Target, an Asp23/Gls24 family protein from Streptomycetaceae: MIPDRVVARIAARVASTALHRITGPQHPLTDLAAPGAHATAHNGTAQLALSVDLPYPTDITATCRQLQREVTEQVAHLTGLDIGEVMVTVRRLVVAGQPGRVR

Starting nanobody (VHH), numbered sequentially along its chain: AVQLQASGGGFVQPGGSLRLSCAASGFTLNGYVVGWFRQAPGKEREFVSAIRWSLGILYYADSVKGRFTISRDNSKNTVYLQMNSLRAEDTATYYCAAGERFSEDAGRYDYWGQGTQVTVSS

Folding the sequences together gives this model.
């Protein structure tokens, strides 16, 4: 049985890697704070909650959909859990060289 | 007819909690962002929080981060705003709204509910 905090740590690391890959080509100079994550696992299924910064400008919906897909796939592979819902909080939008605000 | 109904306001002491509800009727929230806005007397309407219903993408104004939590219940077609650690400056009429895209600008939302009063008094 994997503890919820361990699943959350895996999810945060996976989210960080995925965001860098998804947003890096369009925003090579934007430095994003690390994602936060929370997980609740029950009966072989986990629900995930992520907190992220996104670079500005970006298609928030498309970026978050791809992030949700990649986190679901990678966390399931690494933990063996089925992943139910991945909720994403957009903390702020970041302009290169400035920590951002949500717009 | 398309309607949003905000409820759950009341009178509370500083540090207290309230939960607001925004129930939709006459349409599905799929494809919509539901936002909470508030307006104190003599002030402009300001953004509080929003959720993109079907995708579970959440937004908070800086002034409420860590204190307020937005959520949804698909079975009730309802959005909730859990307000904890309330302060006097949270006193306002709270409104829920629906639009096709997230915005902090109230003018970008197409459907509005009637407001519910939240009063936080010392």
């Amino acid at each position: 049985m994997i503890p919820d905090r361990v699943v959350a740590r895996i999810a945060a690391r996976v989210a960080s890697t995925a965001l860098h890959r998804i947003t890096g080509p369009q925003h090579p100079l934007t430095d994003l704070a690390a994602p936060g994550a929370h997980a609740t696992a029950h009966n072989g299924t986990a629900q995930l909650a992520l907190s992220v910064d996104l670079p500005y400008p970006t298609d928030i919906t498309a970026t978050c959909r791809q992030l949700q897909r990649e986190v679901t796939e990678q966390v399931a592979h690494l933990t063996g859990l089925d992943i139910g819902e991945v909720m994403v909080t957009v903390r702020r939008l970041v302009v290169a060289g400035q920590p951002g605000r949500v717009r | 007819a398309v309607q949003l109904q905000a409820s759950g306001g009341g009178f509370v002491q500083p540090g207290g909690s309230l939960r607001l509800s925004c129930a939709a009727s006459g349409f599905t929230l799929n494809g919509y962002v539901v936002g909470w806005f508030r307006q104190a007397p003599g002030k402009e309407r300001e953004f509080v929080s929003a959720i993109r219903w079907s995708l579970g993408i959440l937004y908070y104004a800086d002034s409420v981060k860590g204190r307020f939590t937005i959520s949804r219940d698909n079975s009730k077609n309802t959005v909730y705003l859990q307000m904890n650690s309330l302060r006097a400056e949270d006193t306002a009429t709270y409104y829920c709204a629906a639009g096709e895209r997230f915005s902090e600008d109230a003018g970008r939302y197409d459907y509005w509910g009637q407001g519910t009063q939240v009063t936080v008094s010392s």

All structures and binding outcomes here were computed predictions, not measurements.

## Design 1: I51V

On this prediction, I51V would make binding weaker. Ile51, in the binder's CDR2, had only grazed target Met87, and with valine there the binder could not be placed with confidence. Removing a methylene group from so marginal a contact hardly explained the loss, so Ile51 may have mattered more as a support for its own loop. The starting sequence remained the working design.

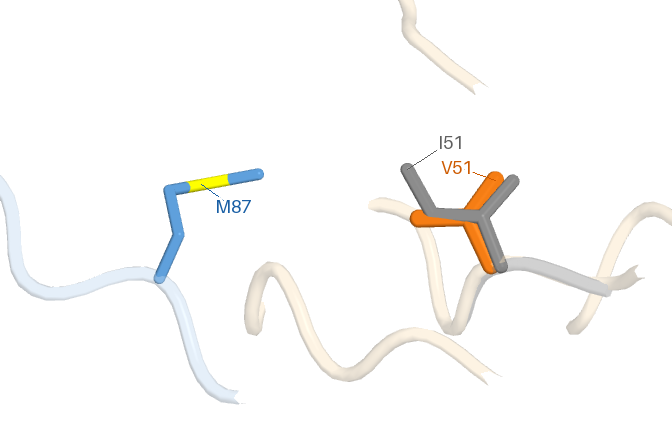
I51V beside target Met87, with the old side chain in gray, the new one in orange and the target in blue. In every panel, a dashed line is a polar contact in that particular model; the text goes by what most predictions agree on, which may be fewer bonds.

## Design 2: F102I

Taken on its own, F102I appeared to strongly disfavor predicted binding. The binder's Phe102, in CDR3, had no consistent contact with the target, yet the isoleucine variant had no reliable binding mode. The contacts did not explain this, although the flat aromatic ring may have helped to organize CDR3 in a way that a branched side chain could not. Phe102 stayed.

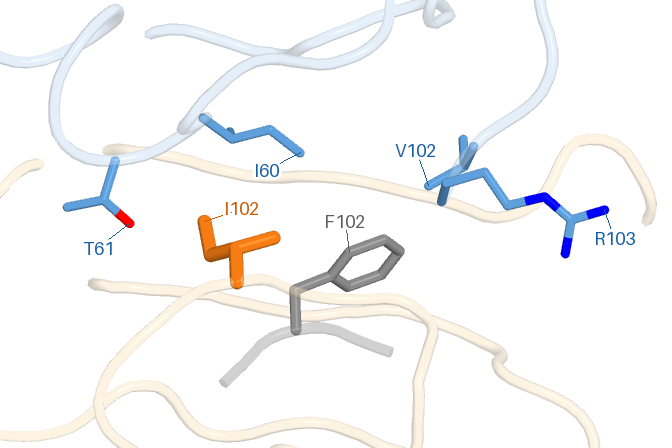
The binder's F102I replacement with target Ile60, Thr61, Val102 and Arg103.

## Design 3: I51P

The I51P change hurt modelled binding badly. The light touch of Ile51 on target Met87 again gave way to an uncertain complex. Proline restricts the backbone and lacks an amide hydrogen, so it would be expected to disturb CDR2 more than valine did. Both results fitted a structural role for the isoleucine, which was retained.

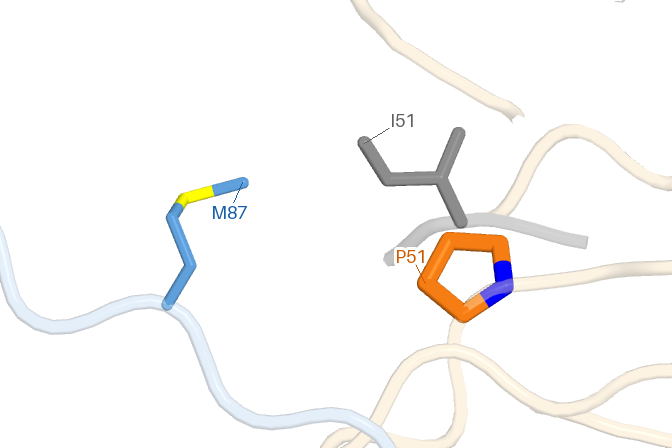
I51P laid onto the earlier design's pose, next to target Met87.

## Design 4: G56L

Against the working design, the G56L variant won on predicted affinity. Gly56, in the binder's CDR2, had hydrogen-bonded backbone to backbone with Val88 in a target strand. Leucine preserved that pairing and added a side chain that lay against target Glu85 and Met87.

The gain probably came from covering the nonpolar methionine and the methylene groups of the glutamate, surfaces that glycine had no side chain to reach. G56L was carried forward into the working design.

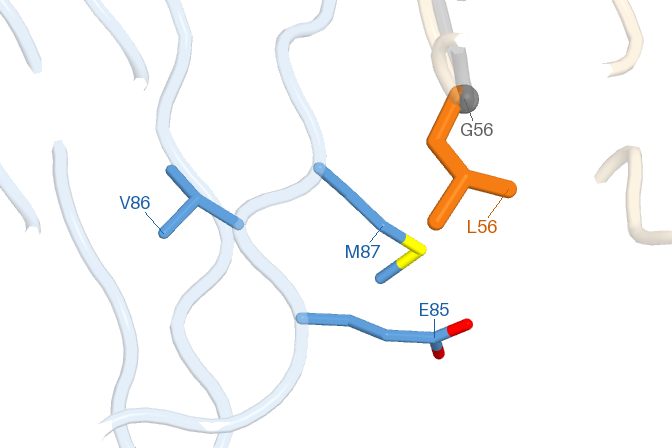
G56L with target Glu85, Val86 and Met87.

## Design 5: L58S

With L58S made, binding to the target was predicted to be much poorer. The binder's Leu58, in CDR2, had paired its backbone with target Val88 and Val90 while its side chain rested on Thr89. The serine variant could not be positioned reliably.

Serine can in principle make the same backbone bonds, which suggested that the pairing also depended on a nonpolar side chain covering the target strand. The replacement was dropped.

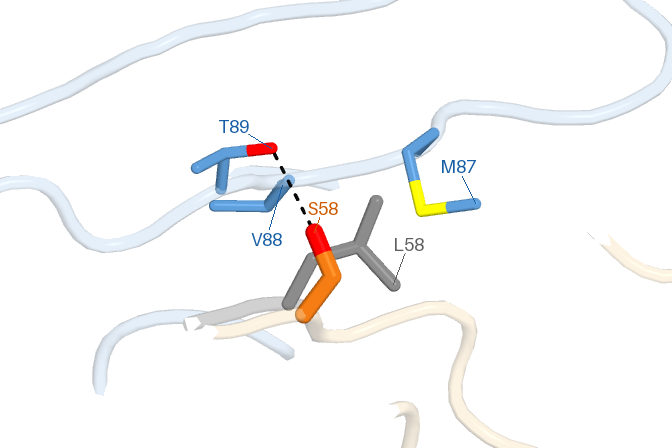
L58S alongside target Met87, Val88 and Thr89.

## Design 6: R52S

Per the model, R52S probably impaired recognition of the target. Arg52, in the binder's CDR2, had just reached Thr61 on a target helix, whereas the short serine made no lasting contact. Elsewhere, binder Tyr59 gained contact with target Leu93, and binder Phe102 with target Ile60. These additions did not compensate, hinting that the reach of arginine was worth more than its faint contact implied. Arg52 was kept.

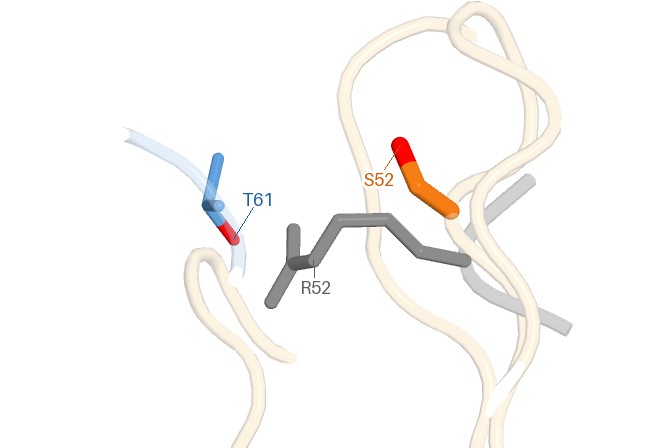
R52S near target Thr61.

## Design 7: R101D

On this prediction, R101D would make binding stronger. Arg101, in the binder's CDR3, had not engaged the target consistently. Aspartate brushed target Thr61, and binder Arg52 now settled against that same threonine.

Since the aspartate's own contact was slight, the benefit may have been indirect: exchanging a positive charge for a negative one could have made it easier for Arg52 to sit against the helix. R101D joined G56L in the working design.

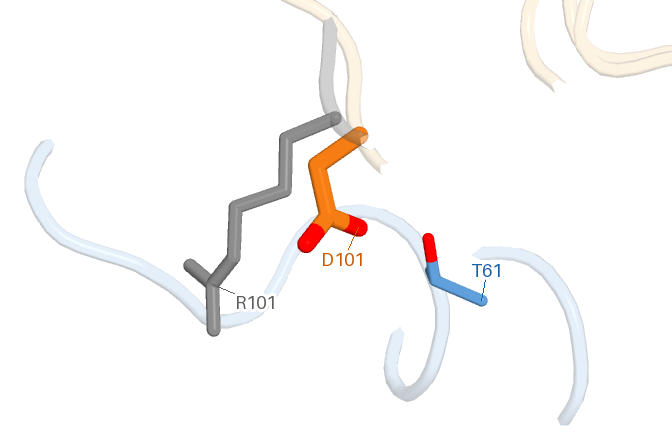
R101D with target Thr61.

## Design 8: L58F

Taken on its own, L58F appeared to disfavor binding in the model. Like the leucine before it, phenylalanine lay over target Met87 and Thr89 and kept the backbone bonds to Val88 and Val90. However, the salt bridge between binder framework residue Arg72 and target Glu85 was lost.

The larger, more rigid ring may have shifted how the binder sat on the strand. Together with the serine result, this suggested that position 58 needed both nonpolar character and moderate size. Leucine stayed.

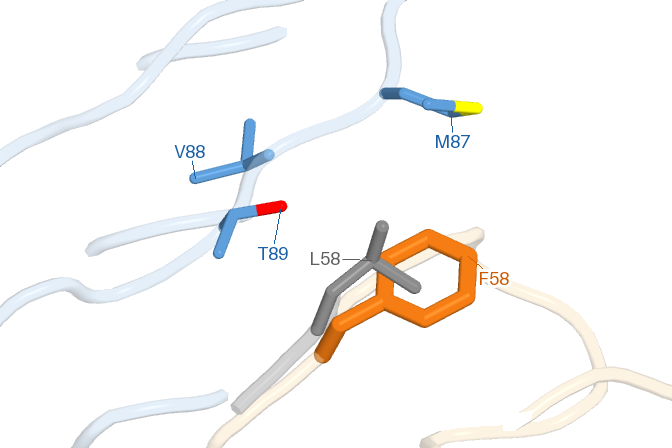
L58F beside target Met87, Val88 and Thr89.

## Design 9: D110Q

The D110Q change was roughly neutral for predicted binding. Neither aspartate nor glutamine at this position in the binder's CDR3 made a persistent contact with the target, so the negative charge seemed to contribute little. With no clear gain, the working design kept Asp110.

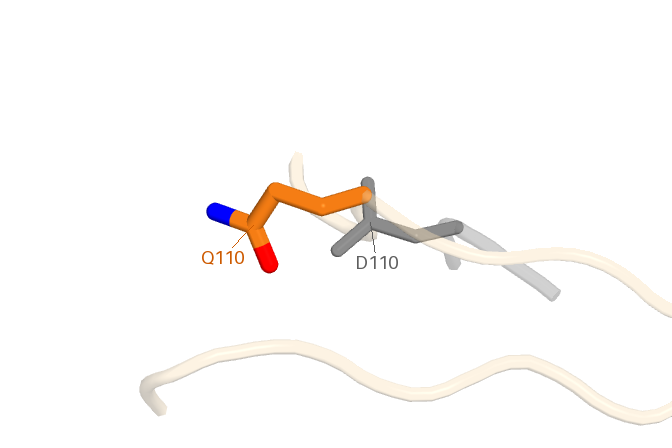
D110Q, with no target residue close enough to be drawn.

## Design 10: L56G

Against the working design, the L56G variant lost heavily on predicted affinity. Returning to glycine left the backbone bond to target Val88 intact but removed the side-chain contacts with target Glu85 and Met87. Binder Arg52 also stopped resting against target Thr61.

The reversal reinforced the lesson of design 4, that backbone pairing alone left useful surface uncovered. It also suggested that Leu56 helped to steady CDR2 as a whole, and the leucine was retained.

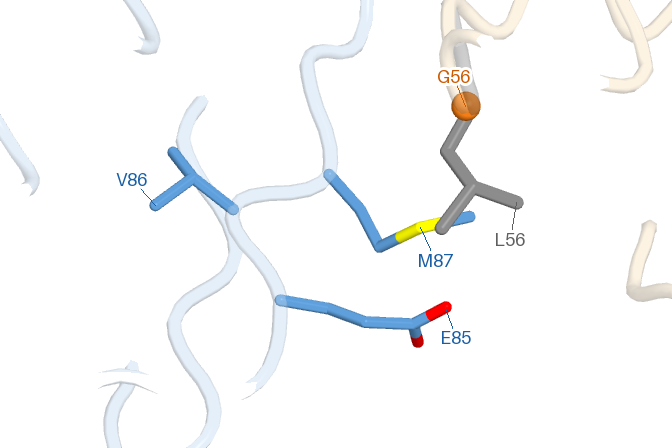
L56G with target Glu85, Val86 and Met87.

## Design 11: I57Q

With I57Q made, binding was expected to be far poorer. Ile57, in the binder's CDR2, had nestled against Cys64 on the target helix, and the glutamine variant gave no trustworthy arrangement of the two proteins.

Side chains alternate sides along a strand, so while binder Leu56 and Leu58 covered the target strand, Ile57 faced the helix. That largely nonpolar space probably offered a glutamine amide too little hydrogen bonding to repay the loss of water. The replacement was not kept.

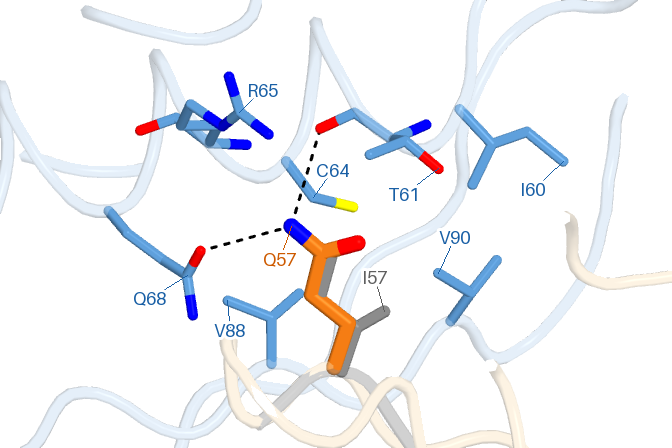
I57Q among target Ile60, Thr61, Cys64, Arg65, Gln68, Val88 and Val90.

## Design 12: W53F

Per the model, W53F probably enhanced recognition of the target. Neither tryptophan nor phenylalanine at this position in the binder's CDR2 touched the target consistently, so the contacts offered no explanation. A smaller aromatic ring might have let the loop adopt its bound shape more easily, but that remained conjecture. The working design now carried W53F, G56L and R101D.

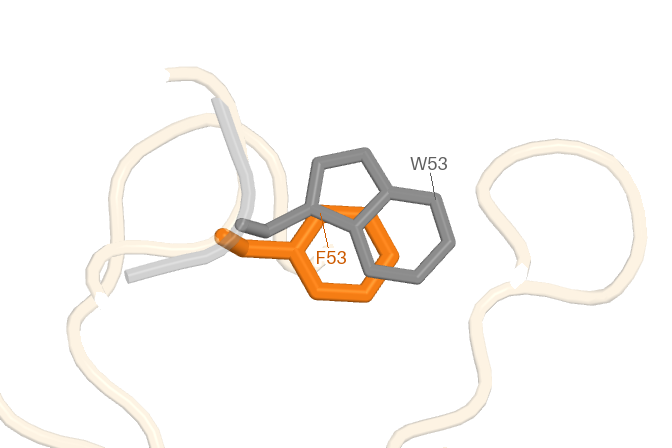
W53F, with no target residue near enough to appear.

## Design 13: I57Q with Phe53

On this prediction, I57Q would make binding much weaker in the updated working design too. Binder Ile57 had still been in contact with target Cys64, and glutamine once more left the binder's placement uncertain. The same large loss with either aromatic residue at position 53 strengthened the inference that this site preferred a hydrophobic side chain. Ile57 stayed.

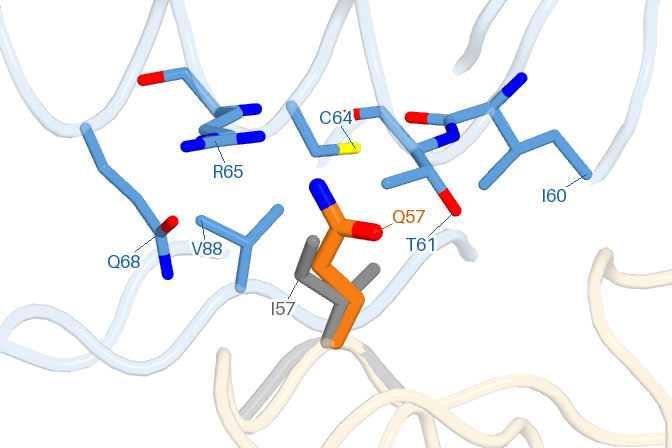
I57Q laid onto the earlier design's pose, with target Ile60, Thr61, Cys64, Arg65, Gln68 and Val88.

## Design 14: Y59W

Taken on its own, Y59W appeared about neutral for computed binding. The binder's Tyr59, in CDR2, had lain against target Val90 and Leu93, and tryptophan kept only the Val90 contact. Binder Tyr60 gained a backbone hydrogen bond to target Arg103, but binder Lys65 came close to that same positive residue.

In CDR3, binder Asp101 no longer sat near the like charge of target Asp59, while binder Phe102 lost touch with target Ile60. The favorable and unfavorable changes plausibly cancelled, and tyrosine was retained.

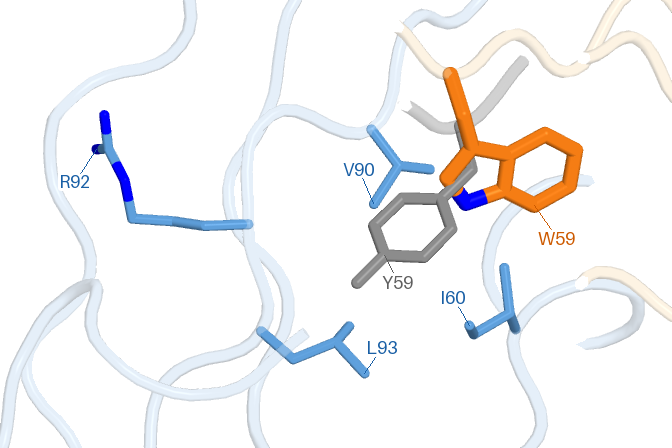
Y59W with target Ile60, Val90, Arg92 and Leu93.

## Design 15: L56V

The L56V change made little difference to modelled binding. Valine reproduced leucine's contacts with target Glu85 and Met87, as well as the backbone bond to Val88. Set beside the glycine results, this suggested that position 56 benefited from a nonpolar side chain but allowed some latitude in its length and branching. The working design kept Leu56.

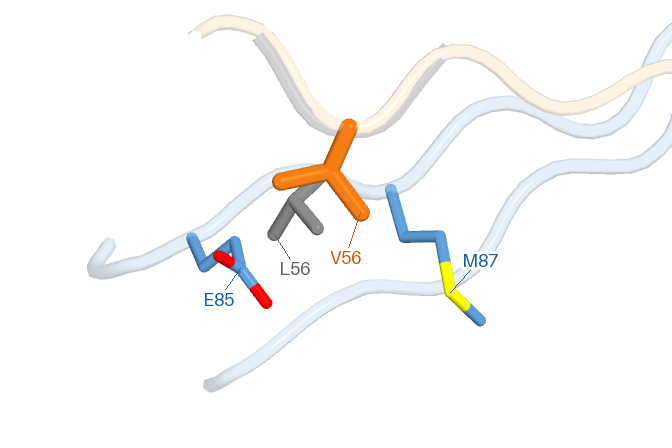
L56V beside target Glu85 and Met87.

## Design 16: L56D

Against the working design, the L56D variant lost by a wide margin on predicted affinity. Where leucine had covered target Glu85 and Met87 and paired with Val88, aspartate yielded no dependable complex.

Aspartate is close to leucine in shape, and the smaller valine had been tolerated, so charge was the likelier cause. A carboxylate here would be repelled by Glu85 and poorly solvated against Met87. It was not carried forward.

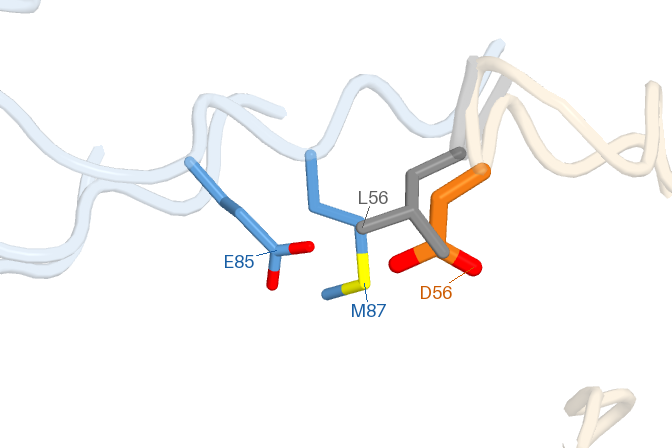
L56D laid onto the earlier design's pose, with target Glu85 and Met87.

## Design 17: L55R

With L55R made, binding was predicted to be much poorer. Leu55, in the binder's CDR2, had leaned on Arg65 of the target helix and made a backbone hydrogen bond to target Gln68. Arginine kept both interactions but brought its positive charge close to that of Arg65.

Binder Tyr59 also lost contact with target Leu93, and binder Phe102 with target Ile60, although binder Asp101 was no longer near the negative target Asp59. Repulsion at position 55 may have shifted the wider interface, whereas leucine could meet the arginine's hydrocarbon stem without that cost. Leu55 stayed.

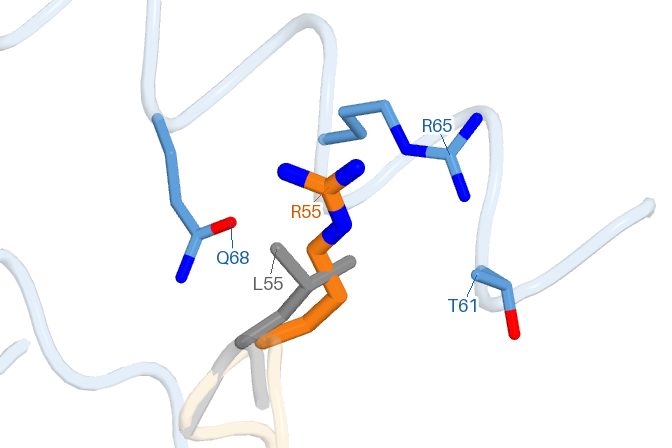
L55R with target Thr61, Arg65 and Gln68.

## Design 18: R52Y

Per the model, R52Y probably impaired recognition of the target severely. By this point binder Arg52 both rested against target Thr61 and hydrogen-bonded to it. Tyrosine maintained the contact but not the bond.

With serine apparently too short and tyrosine's bulk insufficient, the position seemed to call for a long, flexible hydrogen-bond donor. Both variants also removed a positive charge, so its contribution could not be separated. Arg52 was retained.

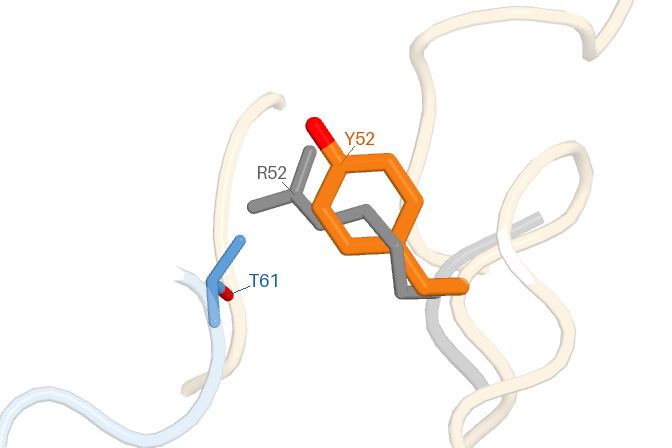
R52Y next to target Thr61.

## The final design

The best design overall was design 12, which combined W53F, G56L and R101D. It was predicted to bind far better than the starting nanobody, and its interface was modelled with confidence.

Final sequence: AVQLQASGGGFVQPGGSLRLSCAASGFTLNGYVVGWFRQAPGKEREFVSAIRFSLLILYYADSVKGRFTISRDNSKNTVYLQMNSLRAEDTATYYCAAGEDFSEDAGRYDYWGQGTQVTVSS

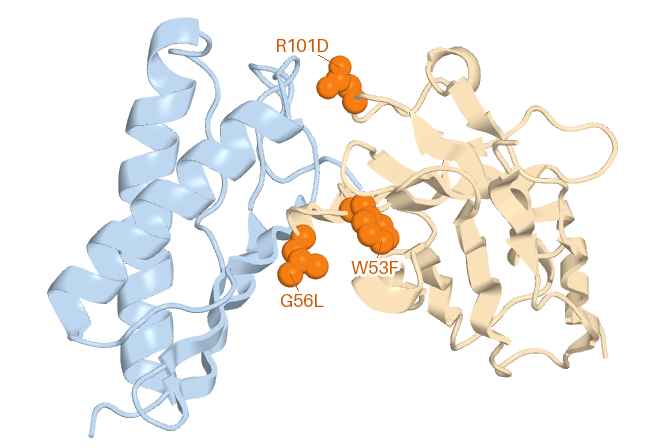
The whole final complex, with the target in pale blue, the binder in pale orange and the side chains changed by W53F, G56L and R101D as orange spheres.

## What this target wants from a binder

The predictions favored a CDR2 that paired with the target strand, using the backbone of binder positions 56 and 58 to bond to target Val88 and Val90, with aliphatic side chains around that pairing. Leucine or valine suited position 56, over target Glu85 and Met87, and leucine suited position 58, over Met87 and Thr89. Along the target helix, they favored binder Ile57 against Cys64, Leu55 against Arg65, and Arg52 hydrogen-bonded to Thr61.

Around this core, binder position 59 accepted tyrosine or tryptophan against target Val90, and binder Phe102 met target Ile60. Framework residues Tyr60 and Lys65 contacted target Thr89 and Arg91 respectively, and binder Asp62 formed a salt bridge with target Arg103, though none of these framework positions was varied. The predictions also preferred binder Phe53, despite its lack of steady contact, and Asp101, despite its nearness to target Asp59.

They disfavored polar replacements at binder positions 57 and 58, a bulky ring at 58, glycine at 56, and charges matching the facing target residue, positive at 55 or negative at 56. They also argued against the replacements tried at Ile51, Arg52 and Phe102, all residues that had made little or no target contact at the start.